User: The target is a bacterial hypervirulence associated protein TUDOR domain-containing protein.

Target sequence: MTQQFKPGDRVEWHSSGGTSQGEVEEVITKPTEFKNHHFEASEQEPEYRVKSTKTGKEAIHKPEALKKNNRKD

Starting antibody Fv, numbered sequentially along each chain: VH: EVQLVQSGAEVKKPGASVKVSCKASGYSIKKALMHWVRQAPGQGLEWIGGILPYSGKKKYRQKFQGRVTMTADTSTSTVYMELSSLRSEDTAVYYCARYTHLTSPSGRLRSEWVWGQGTLVTVSS VL: DVQVTQSPSSLSASVGDRVTITCRSSQSIDDDDDYDYLSWYLHKPGKAPQLLIYEVSNRASGVPDRFSGSGSGTDFTLTISSLQPEDFATYYCMQEDGLTGTFGQGTKVEIK

Backbone model:
């Protein structure tokens, strides 16, 4: 089983610009196309749309790419 | 094991069209991005276009826009590239490639292309 | 279209030399939501390209540690710390955004 997140969770991830921080916006449980990429998400292998606090830009990440940031409520 | 098997070599006259097929064995192409790349004699690798077979979304290098058509048949796990109005400079080995998303050690997506064996297309008078 | 330019287009080197190849892309790879990736490939005649480096600096499975990648933004470098006989080949950087892939023009590394 993979780590689980929910909308509103604060998270960190690595991007080409370094460590990024933001918030989970959506749990993706179906195959989805986003920004010219196919994400093969399922109920068993969910992925997460996250929004950067710094830029407001959004990305979809596997749970393995995300770390929970528990310092904020 | 994933393999991409391409159709055989073709000889064409200037002005004709060629349609090259690329069949994936071992799994469905629904989950993949499929690309076409060519290498003319003495030249580097040149990307032609890509297709998302799941939605049929595609993008072509501007140089080929209007002459190239890519299609996918997910029921047979086959993608096609058709190049029209052939010229002698279109003589090349044409490769299909499958783009796979793999989880990297950092947890980000890793891209790795699996390549077909190539199809020689010769355009000559 | 994204433009990718490699330098040099060719070089001559001896076994044991340190080799550096640079790559410049017209599209930056610095954003949080960057699905753009920069990779390095080795290509020998009659063979499919072989992935060396993915996501700027990560070695692909089975690639010797003499190969390293670095860079950010639009400027990237492949380094071979001690060239081996099997490393004489043409090297390509490639920028991809899933649906597109753009190769540099290639750098041919030849025996001096």

All structures and outcomes here are predictions, with no measured affinities behind them. What do VH K30T and R108Y do together?

Reply: They are predicted to stabilize the complex, and both carry forward. The start has no reliable pose, but now VH Y108 rests against target H14 and S15, and VH T30 grazes target H38. Shedding positive charge near histidines may help, though neither mutation can be credited alone.

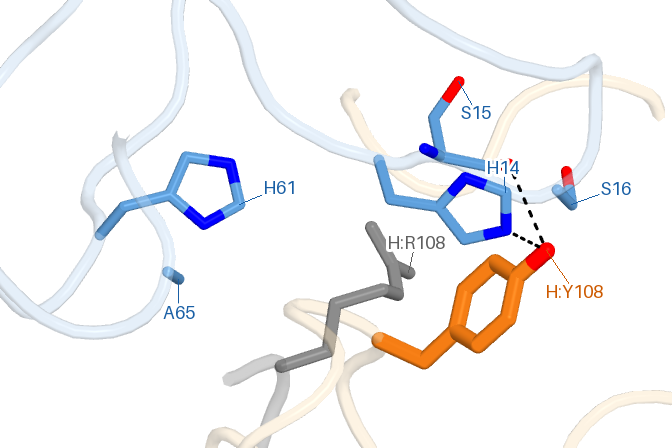
VH R108Y, old side chain gray and new orange, with target H14, S15, S16, H61 and A65 in blue. Here and below, any dashes link polar atoms that lie close in one sampled model; the text counts only contacts that most of the models share.

User: What about adding VH L33Y and VL L99I?

Reply: This mutant comes out behind the best design so far. VH L33 brushes target N36 and H37, and VL L99 lies against N36; with both replaced, the pose becomes uncertain. This patch may lack room for an aromatic ring or a differently branched side chain.

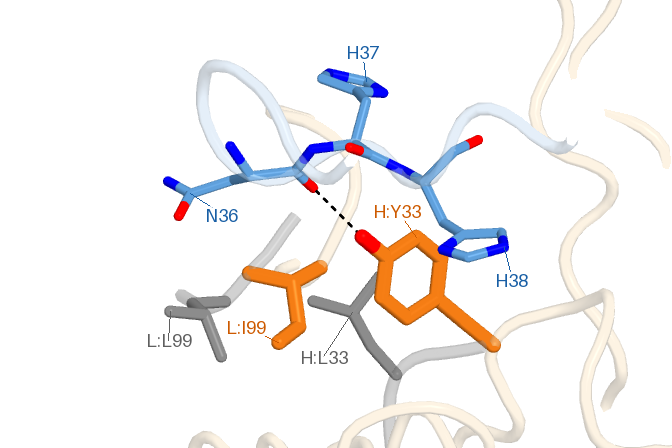
VH L33Y and VL L99I with target N36, H37 and H38.

User: And VL Y37S?

Reply: The prediction is essentially unchanged, so tyrosine stays. It only skims target H37, and serine makes no lasting contact, suggesting the ring contributes little. Nearby, the salt bridge to target K57 passes from VL D31 to D30.

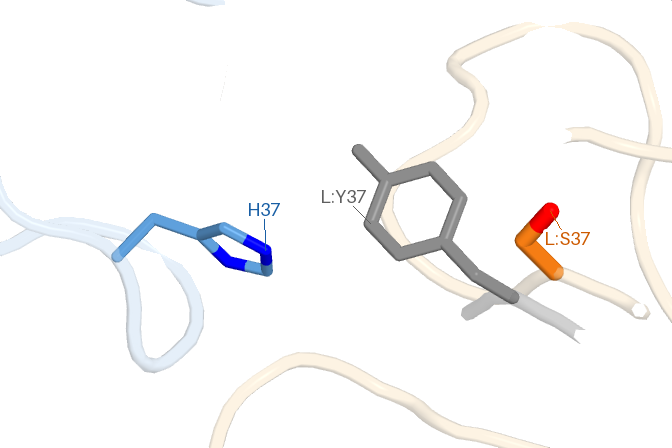
VL Y37S beside target H37.

User: How do VL D32Y and Y35V fare?

Reply: They are predicted to destabilize the complex greatly. VL D32 touches target S15 and S16 and hydrogen-bonds to the S16 backbone. VL Y35 nestles among target F34, K35, H37, F39 and A59, bonding to the I60 backbone. The mutant has no dependable pose. Valine lacks tyrosine's reach and hydroxyl, a plausible cause, though D32Y may contribute.

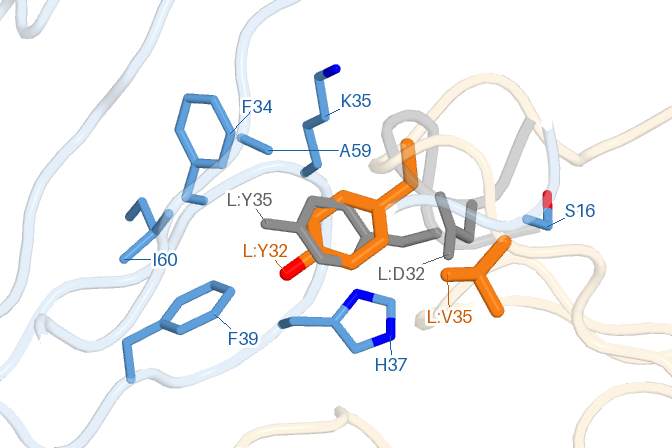
VL Y35V and D32Y laid onto the earlier pose, with target residues including S16, H37, F39 and I60.

User: What happens with VH Y108L and VL G98N?

Reply: The pair falls behind in the prediction. Beforehand, VH Y108 meets target H14 and S15, and VL G98 lightly touches target N36 and H37; afterwards, no clear pose emerges. Asparagine may crowd the glycine's site, but the two effects are not separated.

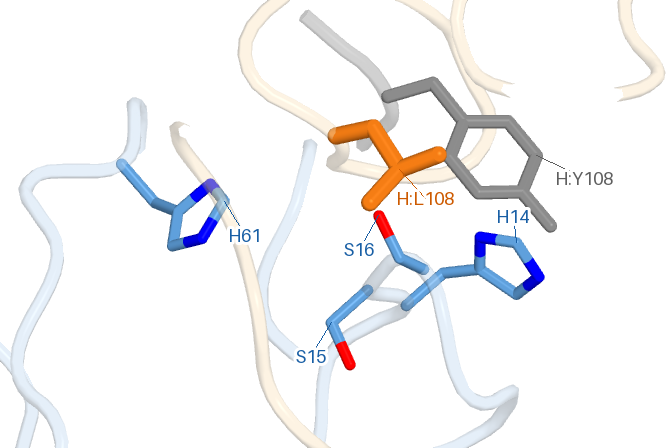
VH Y108L with target H14, S15, S16 and H61.

User: And VL G98K alone?

Reply: It comes out far behind in the prediction. Replacing the glycine beside target N36 and H37 is enough to unsettle the pose. The loop probably needs glycine's small size or backbone freedom here.

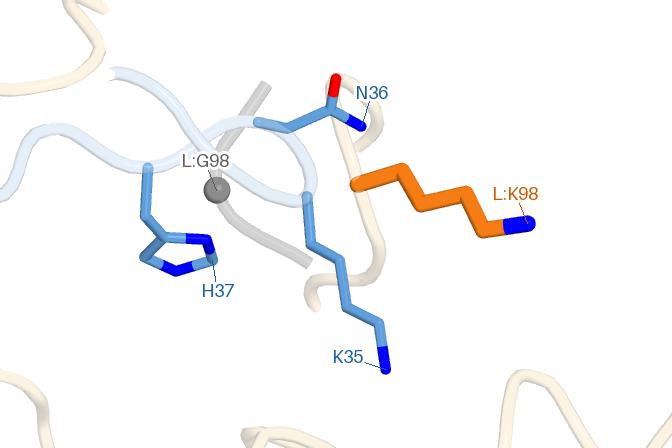
VL G98K laid onto the earlier pose, with target K35, N36 and H37.

User: What does VH Y108S do?

Reply: It comes out about level in the prediction and is not kept. Serine trades the ring's packing on target H14 and S15 for a faint touch on H14, while VH H101 gains a hydrogen bond to the target H38 backbone. An aromatic ring seems dispensable here.

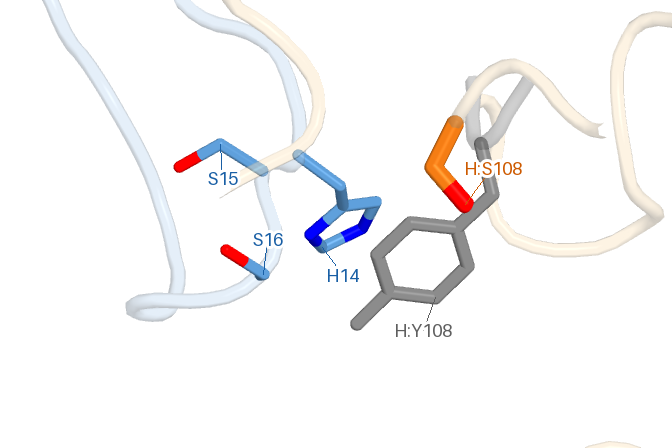
VH Y108S with target H14, S15 and S16.

User: How about VH P105S?

Reply: Predicted stability hardly moves, and proline remains. Neither residue holds a contact with the target, which may explain the tolerance at this spot in CDR-H3.

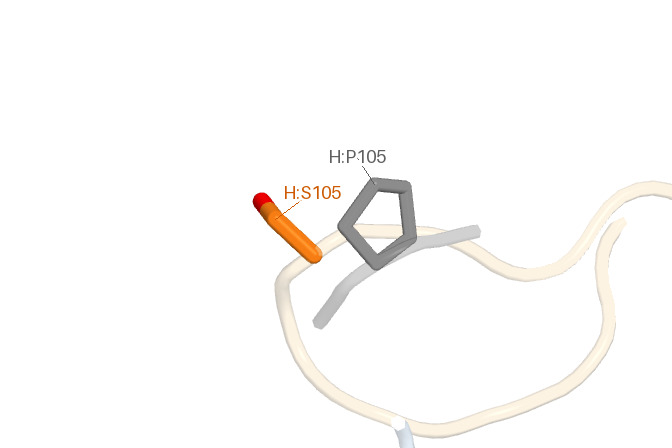
VH P105S, with no target residue close enough to draw.

User: And VL D36I?

Reply: It comes out ahead in the prediction and joins the best design so far. Neither side chain steadily touches the target. Elsewhere, the VL D32 backbone gains a hydrogen bond to target S16, while salt bridges to target K35 and K57 disappear, as does VH Y108's packing on target H14. The contacts don't clearly explain the gain; the acidic CDR-L1 loop may settle differently.

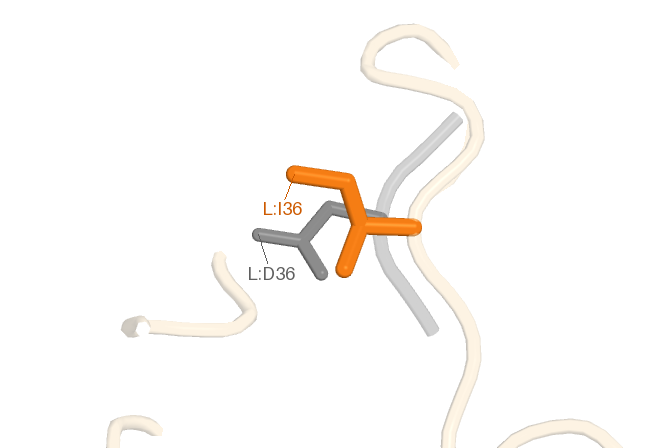
VL D36I, with no target residue near enough to show.

User: On that background, what does VL D31W do?

Reply: It is predicted to destabilize the complex. Aspartate hydrogen-bonds to target S15; tryptophan instead leans on target G17 and K54, with a backbone bond to G17. However, VL D32 loses a bond to target S16, and VL D33 loses target W13 and A59. The bulky ring may cost its neighbours more than it adds.

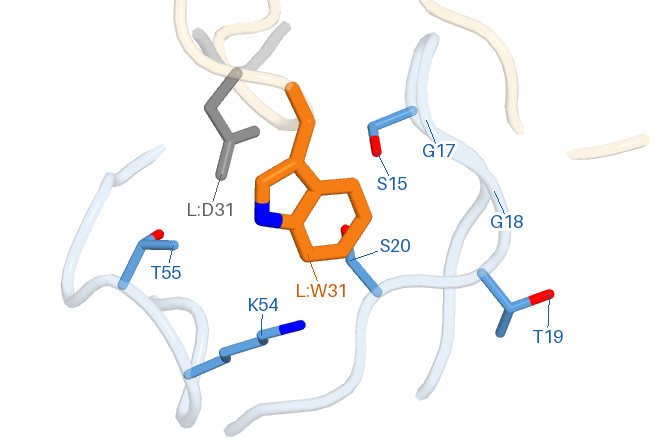
VL D31W, the old binder laid onto the new pose, with target residues including S15, G17 and K54.

User: What about VL D33Y?

Reply: This mutant trails in the prediction. Aspartate hydrogen-bonds to target W13 and H61, contacts S15 and A59, and bonds to K35 through its backbone. Tyrosine retains only S15, the pose shifts, and VL D32 loses its bonds to target S16. A compact hydrogen-bond acceptor appears to suit this site better.

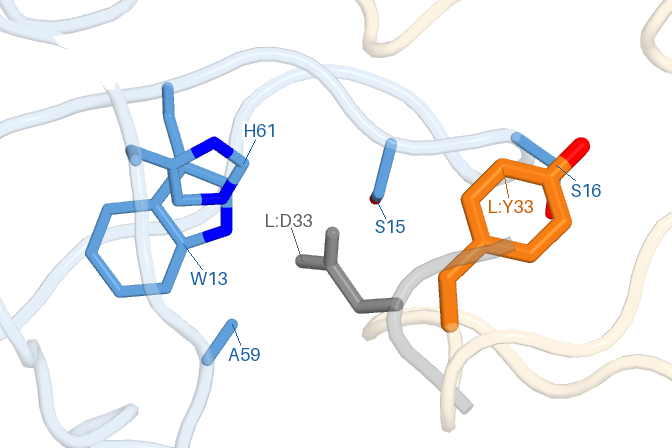
VL D33Y with target W13, S15, S16, A59 and H61.

User: And VL D31F with Y35Q?

Reply: Together they are predicted to destabilize the complex. In a shifted pose, VL F31 bonds to target S15 through its backbone and lies against S16 and G17. VL Q35 makes a backbone bond to target H37 but lacks tyrosine's broad packing and bond to I60. That loss may matter, though neither mutation is isolated.

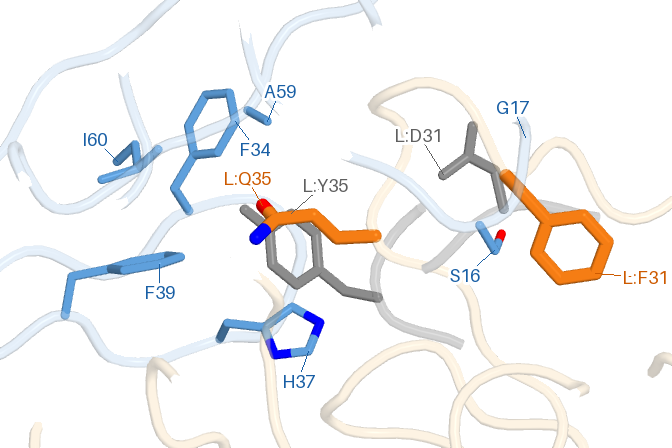
VL Y35Q and D31F with target residues including S16, G17, H37, F39 and I60.

User: How does VH L52S fare?

Reply: It is predicted to stabilize the complex and is kept. Leucine presses against target E33, whereas serine hydrogen-bonds to it; a hydroxyl is plausibly the better partner for a carboxylate. As the pose shifts, VH Y54 bonds to the target P31 backbone and VH T103 meets target E64 and A65, while VL D32 leaves target S15 and S16.

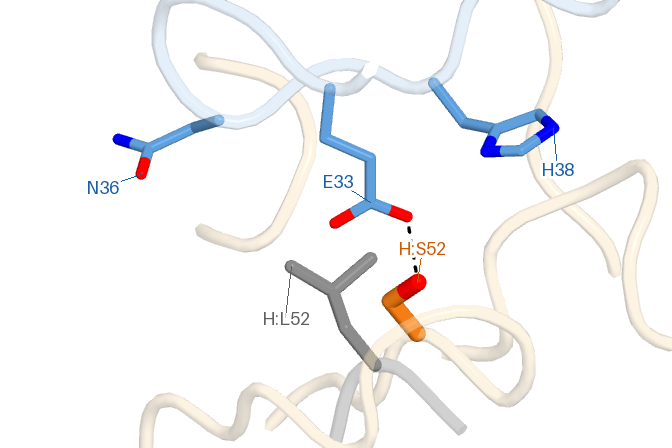
VH L52S with target E33, N36 and H38.

User: What about adding VH G107Y and VL G98R?

Reply: The mutant lands far behind in the prediction. VH G107 just reaches target H14, E64 and A65, and the VL G98 backbone bonds to target H37. With large side chains at both, no convincing pose remains. Crowding is plausible and echoes VL G98K, but G107Y's share is unknown.

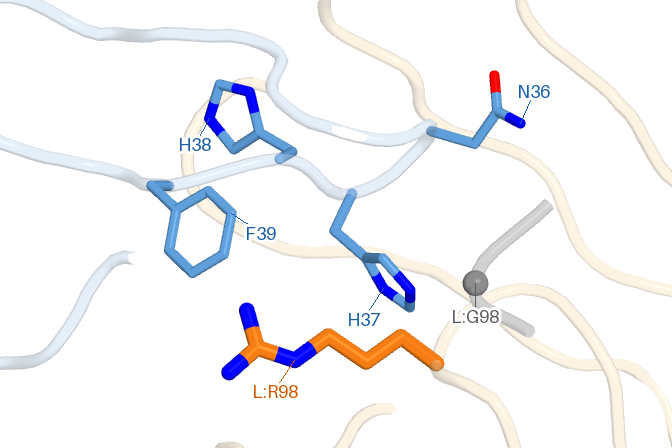
VL G98R with target N36, H37, H38 and F39.

User: And VH A32G with L33P?

Reply: They are predicted to destabilize the complex severely. VH residue 32 grazes target H38 either way, but VH L33's packing on H38 gives way to a faint proline contact with target N36. The pose moves, costing VH T30 its bond to target H38 and VH T103 its contacts with target E64 and A65. Glycine and proline may together distort CDR-H1.

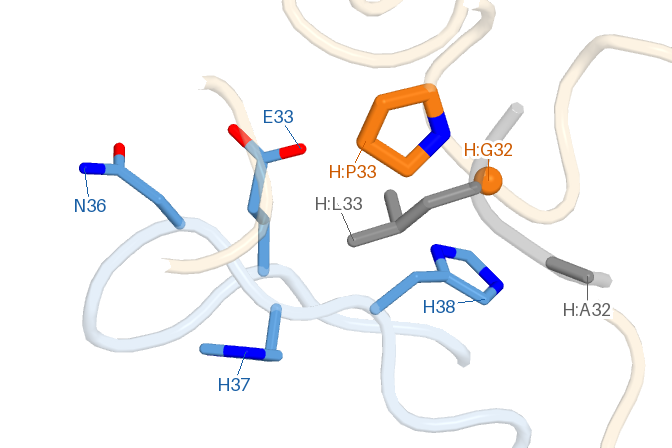
VH L33P and A32G with target E33, N36, H37 and H38.

User: Which design ranks highest, and what does this target want?

Reply: The design carrying VH K30T, L52S and R108Y with VL D36I comes out far ahead of the start, with moderate confidence in its predicted interface.

Its sequence: VH: EVQLVQSGAEVKKPGASVKVSCKASGYSITKALMHWVRQAPGQGLEWIGGISPYSGKKKYRQKFQGRVTMTADTSTSTVYMELSSLRSEDTAVYYCARYTHLTSPSGYLRSEWVWGQGTLVTVSS VL: DVQVTQSPSSLSASVGDRVTITCRSSQSIDDDDDYIYLSWYLHKPGKAPQLLIYEVSNRASGVPDRFSGSGSGTDFTLTISSLQPEDFATYYCMQEDGLTGTFGQGTKVEIK

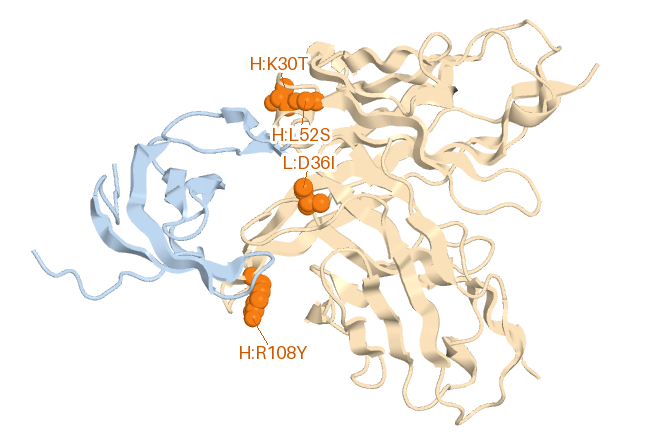
The final complex, target pale blue and binder pale orange, with side chains that differ from the start as orange spheres.

The predictions favor aromatic and nonpolar packing on the target's H37 to F39 strand, supplied by VL Y35 and VH L33, Y54, Y99 and H101. They favor glycine at VL 98, where the CDR-L3 backbone bonds to target N36 and H37, and small hydroxyls, VH S52 and S55, facing target E33.

In CDR-L1 they favor compact acidic residues: VL D31 and D33 pair with target K54 and K57, and VL D32 bonds to target S20, S52 and T55. At VL 36, which makes no steady contact, isoleucine outranks aspartate, while VH 105, VH 108 and VL 37 appear to tolerate serine. The predictions disfavor bulky aromatics at VL 31 or 33, long basic side chains at VL 98 and, on the evidence of paired mutations only, replacing VL Y35 or VH L33.